Nanobody mutations at a helical surface of the Tuwongella immobilis Sigma70_r4_2 domain

The surface that the binder covers is mostly helical, with hydrophobic and charged side chains lying close together and loop residues alongside them. It belongs to the RNA polymerase Sigma70_r4_2 domain of Tuwongella immobilis, and the binder is a nanobody (VHH) of 124 residues. Every structure and binding outcome described here is a computational prediction, not a measurement.

Target sequence: MEESEWARLLKPLTPHQRKILSLRYRIGLSEKEVAIMLGLSESTIGTTCAHCIRELRSLFSHTNTRLAAAS

Starting binder: QVQLQESGGGLVQAGESLRLSCAASGGPVFLFVMGWFRQAPGKEREFVASIEWIDGSTYAMDFVKGRFTISRDNSKNTLYLQMNSLKPEDTAVYYCAADDGGRTSTRPEDYDYWGQGTQVTVSS

Predicted structure:
């Protein structure tokens, strides 16, 4: 995925959250590796990633007006 | 606009292999659960396998276990279905599908986006 496209997708997140997601999923580091690198617990990395993914999914689904096949 | 395009279908003999591809564009594929369904003539659309894009977790039905492998290529936003040891009963139109909410589901109505399908025909 192009870096500009990645940055656009993560734009709703805080700089801290974007760093964690980028290390985990663009670079491909494990939760343990990211935790060591940032001085955080593995649990914090896992929780942050899960929260951010849920938020991004909600934001994308919410903006997709094509699902407005209301009746 | 999310678009899914299948390819790789065709006519093969029983026991042979095919690899289906599904190119995804127009959306944040990294957030999706993507999957394969198939529909034989006169039958309902049947779930085959799915993958959660972000972590690569897969789920497949027992009837294809050990024969079909779902995978993805992040750099190409492309979903694959490697089909080995094909049988005549695998003959169907194979559909690529995506759920933008990231839900793992075997129900067609839970998937938001669909491709046009690719025909797989397995002769004995």
């Amino acid at each position: 995925m192009e870096e500009s496209e990645w940055a656009r997708l993560l734009k709703p997140l805080t700089p801290h959250q974007r760093k964690i997601l980028s290390l985990r999923y663009r670079i491909g580091l494990s939760e343990k590796e990211v935790a060591i690198m940032l001085g955080l617990s593995e649990s914090t990395i896992g929780t942050t990633c899960a929260h951010c993914i849920r938020e991004l999914r909600s934001l994308f689904s919410h903006t997709n007006t094509r699902l407005a096949a209301a009746s | 606009q999310v678009q899914l395009q299948e390819s790789g279908g065709g006519l093969v003999q029983a026991g042979e292999s095919l690899r289906l591809s599904c190119a995804a564009s127009g959306g944040p594929v990294f957030l999706f659960v993507m999957g394969w369904f198939r529909q034989a003539p006169g039958k309902e659309r049947e779930f085959v396998a799915s993958i959660e894009w972000i972590d690569g977790s897969t789920y497949a039905m027992d009837f294809v276990k050990g024969r079909f492998t779902i995978s993805r290529d992040n750099s190409k936003n492309t979903l694959y279905l490697q089909m080995n040891s094909l049988k005549p009963e695998d003959t169907a139109v194979y559909y690529c599908a995506a759920d933008d909410g990231g839900r793992t589901s075997t129900r067609p109505e839970d998937y938001d986006y669909w491709g046009q399908g690719t025909q797989v025909t397995v002769s004995s």

Each step mutates the template, meaning the best design so far. The first template is the starting binder, which cannot be placed on the target with confidence.

1. E52S shortens Glu52 in the binder's CDR2, a residue whose contacts are undefined in the starting model. Judged against the template, the variant's predicted hold on the target is about the same. Its placement is also uncertain, so no contact explains the result, and Glu52 stays.

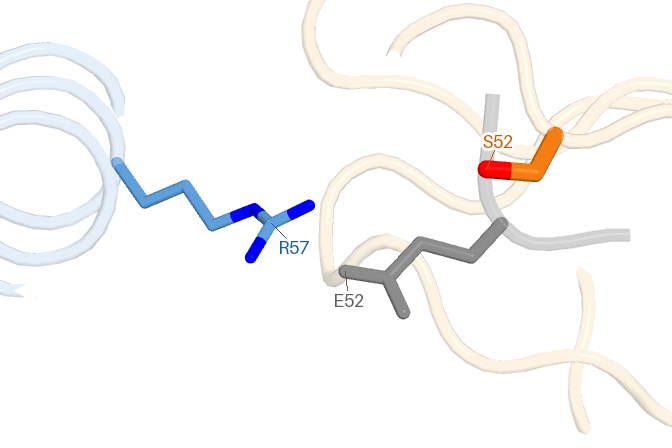
E52S is shown with target Arg57, with the old side chain in gray, the new one in orange and the target in blue. In every panel, a dashed line is a polar contact in that particular model; some don't hold up in repeat predictions, and the text doesn't count them.

2. L31E puts a carboxylate in place of Leu31 in CDR1, which has no assignable partners in the template. With it introduced, the predicted affinity falls. The variant has no reliable pose, so a cost from losing hydrophobic surface is only a conjecture. The mutation is dropped.

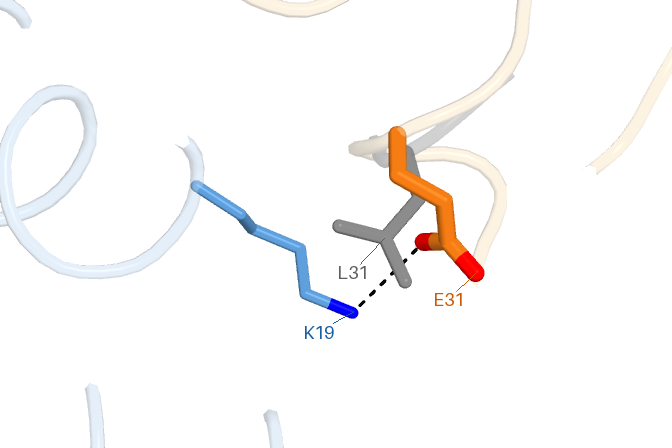
L31E is shown with target Lys19, the old binder superimposed on the new pose.

3. L31N replaces the same leucine with a neutral amide of similar size. This variant is predicted to bind worse, and its position on the target is unresolved. Since asparagine is uncharged, the results so far suggest that polarity itself is unwelcome here. Leu31 is retained.

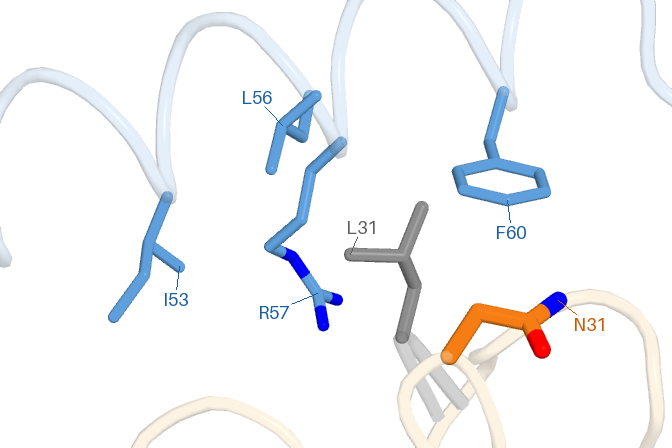
L31N is shown with target Ile53, Leu56, Arg57 and Phe60.

4. D112L exchanges Asp112 in CDR3, whose partners are unknown, for a hydrophobic residue. The mutation is roughly neutral for predicted binding. Leu112 makes no consistent contact with the target, which may be why it changes little, and the template stands.

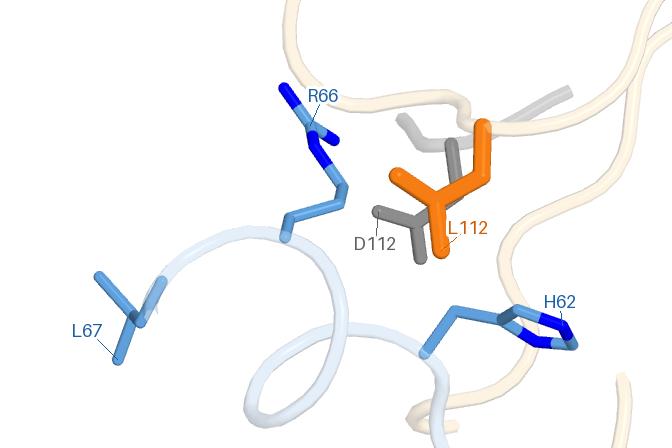
D112L is shown with target His62, Arg66 and Leu67.

5. P28M replaces the rigid Pro28 of CDR1, also without defined contacts, with a long, flexible side chain. Compared with the template, the variant's modelled hold is firmer. The binder now adopts a definite pose, with Met28 lying against target Arg8, Leu9 and Phe60. Methionine probably reaches nonpolar surface that proline cannot, although freeing the loop backbone may also help. P28M is carried forward.

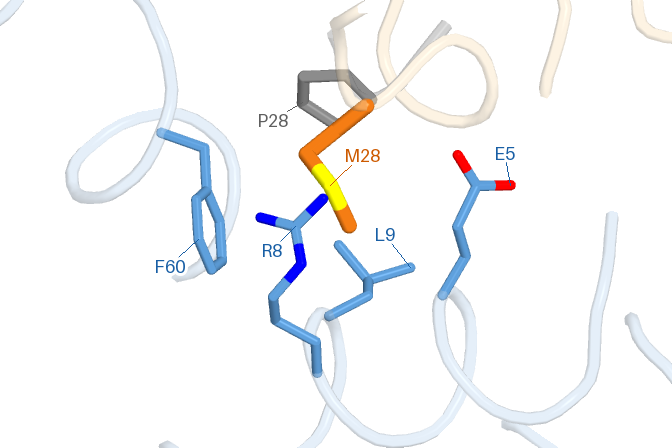
P28M is shown with target Glu5, Arg8, Leu9 and Phe60.

6. D100G/D112L/Y113A alters CDR3. In the template, Asp100 rests against target Ser61 and His62 and hydrogen-bonds to the His62 backbone, Asp112 has no lasting contact, and Tyr113 grazes His62. With these mutations, the predicted affinity falls sharply, and the pose becomes uncertain. Loss of the Asp100 side chain is a plausible cause, but this step cannot separate the three changes. None is kept.

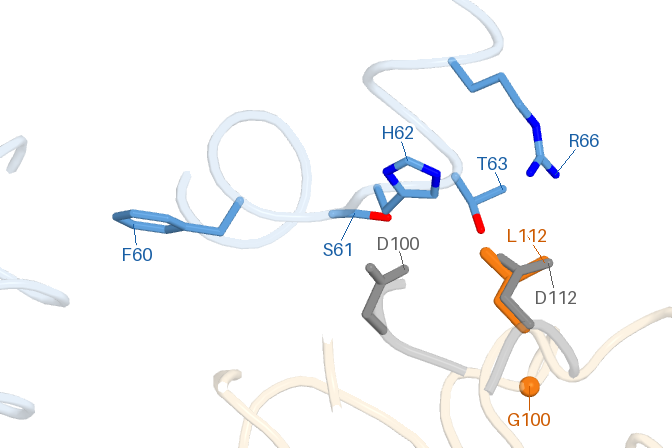
D100G and D112L are shown with target Phe60, Ser61, His62, Thr63 and Arg66, the variant superimposed on the earlier pose.

7. L31E is applied to the Met28 template. Here Leu31 sits among target Leu9, Leu56, Arg57 and Phe60, and its backbone hydrogen-bonds to Arg57. The variant is predicted to bind far worse and has no dependable placement. A carboxylate would probably have to shed water to enter this largely hydrophobic site, a reading that also fits the polar substitutions of steps 2 and 3. The template keeps its leucine.

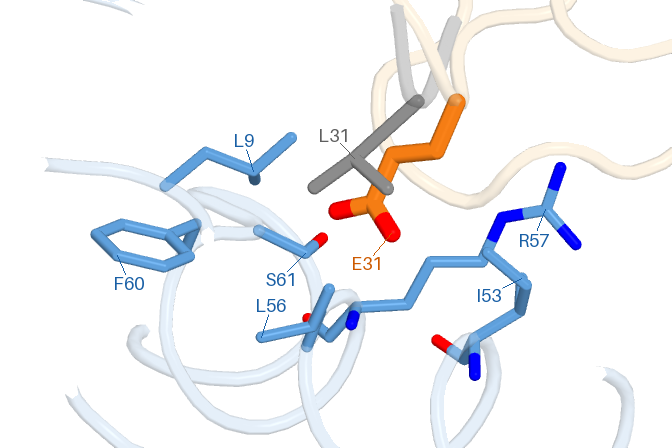
L31E is shown with target Leu9, Leu56, Arg57 and Phe60, the variant overlaid on the earlier pose.

8. D112N converts binder Asp112, which has no persistent target partner, to the corresponding amide. The mutation is a large loss for predicted binding, and the binder no longer settles into a clear pose. The contacts do not explain an effect of this size. The template is unchanged.

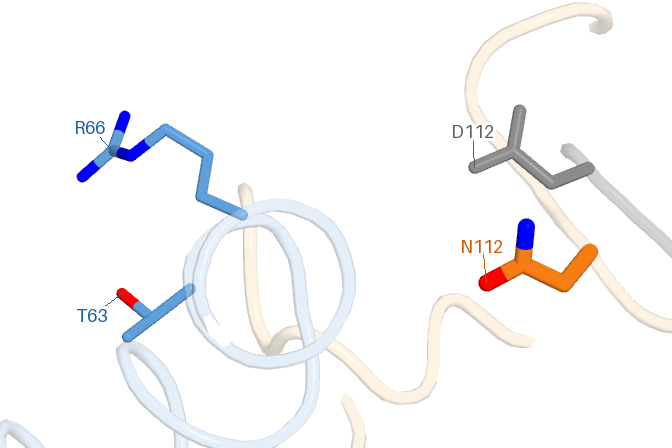
D112N is shown with target Thr63 and Arg66.

9. F32W/I54V/G101L changes a residue in each CDR. Beforehand, Phe32 makes no regular contact, Ile54 lies against target Tyr25 and Ile53, and Gly101 only brushes target Arg57. Judged against the template, the variant's predicted hold is firmer. Trp32 likewise has no regular partner, Val54 keeps the Ile53 contact, and Leu101 meets target Ser61 and Asn64. Elsewhere, binder Asn74 loses its backbone hydrogen bond with target Met1, and Asp100 stops packing against target His62. The added surface of Leu101 may outweigh these losses, but no mutation can be credited individually. All three enter the template.

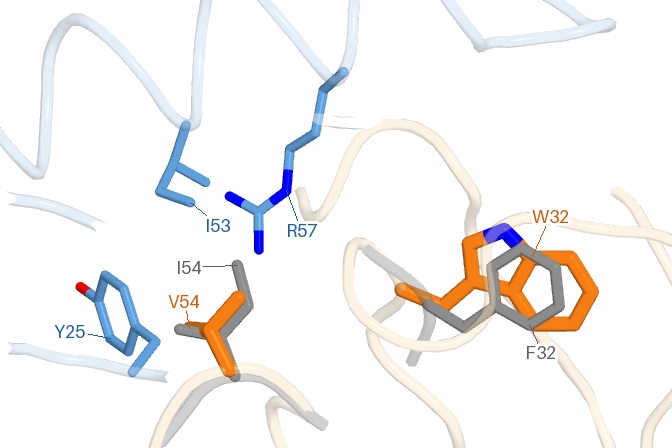
I54V and F32W are shown with target Tyr25, Ile53 and Arg57.

10. E52W substitutes a bulky indole for binder Glu52, which now forms a salt bridge with target Arg57. With this change, the computed affinity drops steeply. Trp52 leans on Arg57 but cannot pair with its charge. In CDR3, Leu101 loses contact with target Ser61, while Asp100 gains a hydrogen bond to the backbone of target Thr63. The lost salt bridge and the added bulk may both contribute; serine is tolerated in step 1, but in a binder with no settled pose. Glu52 is retained.

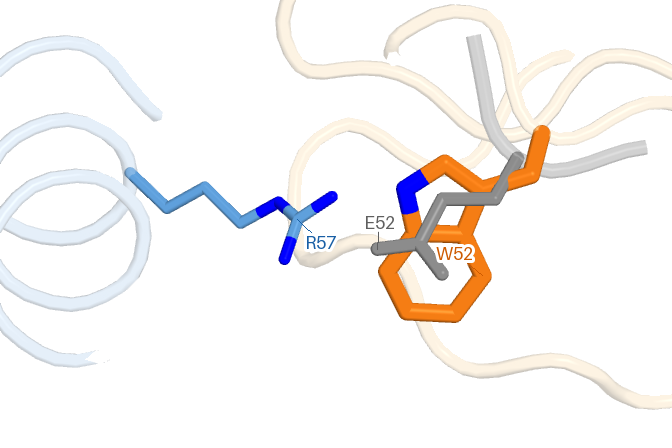
E52W is shown with target Arg57.

11. D112N is made in the current template, where Asp112 touches and hydrogen-bonds to target Thr63. This variant is predicted to bind better. Asn112 instead contacts and hydrogen-bonds to target His62. Binder Asp100 also gains packing and a hydrogen bond with His62, giving up its bond to target Ser61. The contrast with step 8 suggests that the mutations of step 9 position CDR3 so that the amide becomes useful. D112N is carried forward.

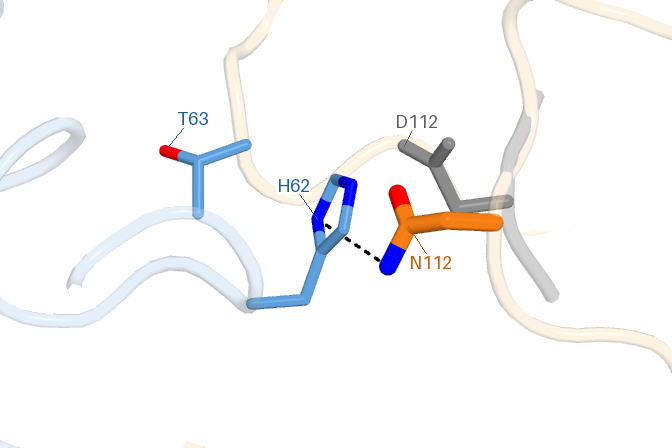
D112N is shown with target His62 and Thr63.

12. L101D places a short acidic side chain at binder Leu101, which at this point lies against target Ser61 and His62. The mutation is a loss for modelled binding. Asp101 hydrogen-bonds to Ser61, and binder Phe30 gains contact with target Ile53. These additions apparently do not repay the lost leucine packing, and a negative charge beside Asp100 may add a further cost. Leu101 stays.

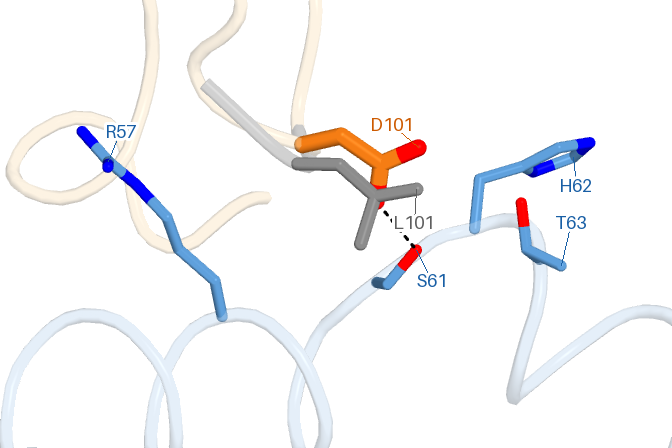
L101D is shown with target Arg57, Ser61, His62 and Thr63.

13. F30Y adds a hydroxyl to Phe30 of CDR1, whose ring nestles among target Met1, Trp6, Leu9 and Tyr25. Relative to the template, the variant's predicted hold is much looser, and no reliable pose remains. The likely reason is that this nonpolar pocket lacks either the room or a hydrogen-bond partner for the hydroxyl. The mutation is discarded.

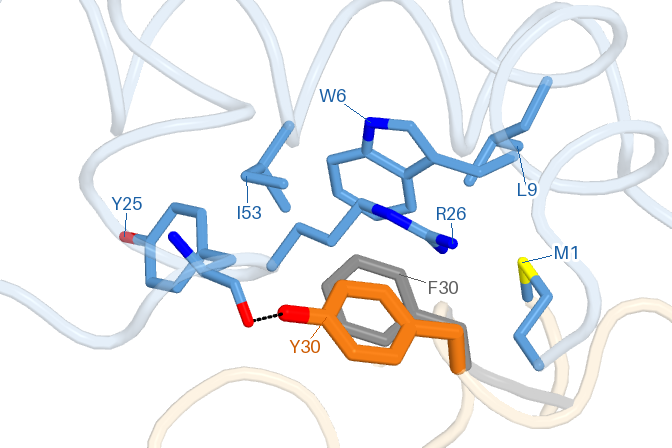
F30Y is shown with target Met1, Trp6, Leu9, Tyr25, Arg26 and Ile53.

14. D100S shortens and neutralizes binder Asp100, which contacts target Ser61 and His62 and hydrogen-bonds to both the backbone and side chain of His62. With serine introduced, the expected affinity falls greatly. Ser100 makes only a hydrogen bond to Ser61, and binder Asn112 also loses its packing and bond with His62. Asp100 thus appears to hold this part of CDR3 against the target loop, and it is retained.

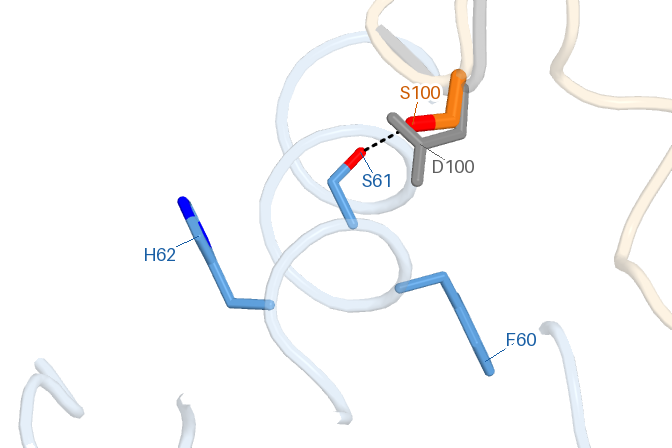
D100S is shown with target Phe60, Ser61 and His62.

15. M28F puts an aromatic ring in place of binder Met28, which contacts target Arg8, Leu9 and Phe60. The variant is predicted to bind better. Phe28 keeps those partners and adds target Glu5, while binder Phe30 gains contact with target Ile53. A broad, rigid ring probably covers the patch more fully than methionine or proline does. The variant becomes the template.

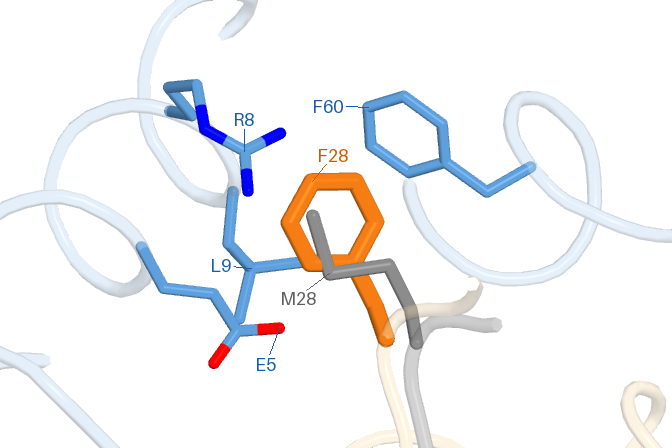
M28F is shown with target Glu5, Arg8, Leu9 and Phe60.

16. G27V/F30Y/D100S combines changes in CDR1 and CDR3. In the template, Gly27 skims target Glu5, Phe30 lies among target Met1, Trp6, Leu9, Tyr25 and Ile53, and Asp100 engages target Ser61 and His62. The combination is a large loss for predicted binding and leaves the pose unresolved. F30Y and D100S are each damaging alone in steps 13 and 14, so they could account for the result, while the effect of G27V is unknown. None is adopted.

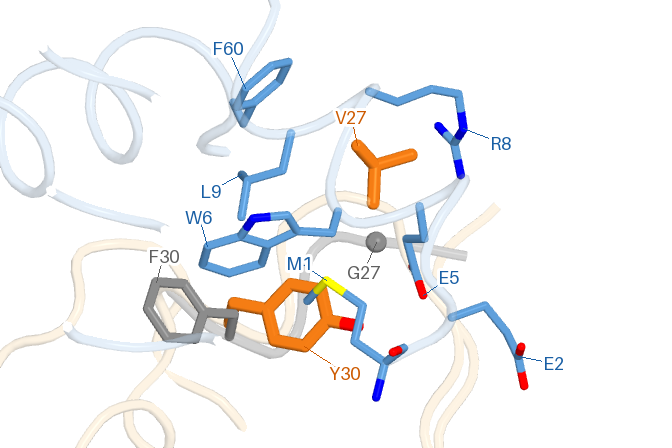
F30Y and G27V are shown with target Met1, Glu5, Trp6, Leu9 and Phe60, the variant overlaid on the earlier pose.

17. Y113H gives a smaller ring to binder Tyr113, which makes only glancing contact with target His62. Judged against the template, the variant's predicted hold is neither clearly firmer nor looser. His113 packs against His62, binder Leu31 and Asn112 gain contact with target Ile53 and Thr63 respectively, and Asp100 bonds to target Ser61. In exchange, Asp100 loses its packing and side-chain bond with His62, and Asn112 loses its bond to that residue. The gains and losses seem to cancel, and Tyr113 stays.

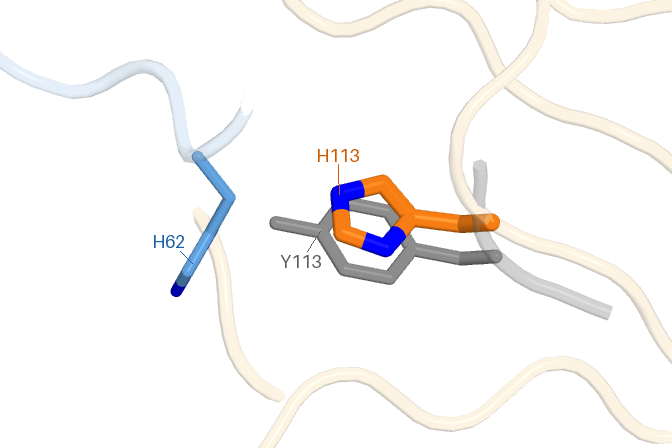
Y113H is shown with target His62.

The best design overall is the template produced in step 15, which differs from the starting binder by P28F/F32W/I54V/G101L/D112N. It is predicted to bind far better than the start, and its interface is modelled with confidence.

Final binder: QVQLQESGGGLVQAGESLRLSCAASGGFVFLWVMGWFRQAPGKEREFVASIEWVDGSTYAMDFVKGRFTISRDNSKNTLYLQMNSLKPEDTAVYYCAADDLGRTSTRPEDYNYWGQGTQVTVSS

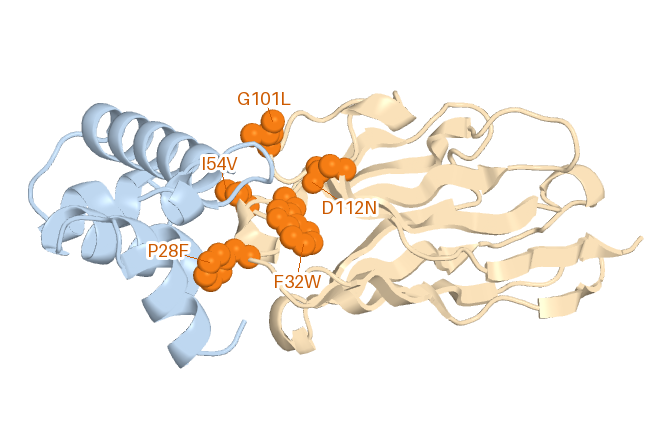
The final complex is shown with the target in pale blue, the binder in pale orange and the side chains that differ from the start as orange spheres.

The predictions favor a binder whose CDR1 covers the hydrophobic surface around target Leu9 and Phe60. At binder position 28 they favor a large nonpolar side chain, with phenylalanine ahead of methionine and methionine ahead of proline. Phenylalanine suits position 30, against target Trp6 and Tyr25, and leucine suits position 31, against target Leu56 and Phe60. Binder Val54 extends this surface to target Tyr25 and Ile53 in the final model, and framework Asn74 forms a backbone hydrogen bond with target Met1, although neither contribution is tested alone.

Around this core, the predictions favor specific polar partners: binder Glu52 for target Arg57, and binder Asp100 for the target loop at Ser61 and His62. Leucine is preferred to aspartate at binder position 101. Asparagine at position 112 also engages target His62, but it is favored only once F32W/I54V/G101L is present, so a result in one template need not transfer to another. The predictions disfavor a ring hydroxyl at binder position 30, polar or charged side chains at 31, tryptophan in place of the salt-bridging glutamate at 52, and shortening of the aspartate at 100.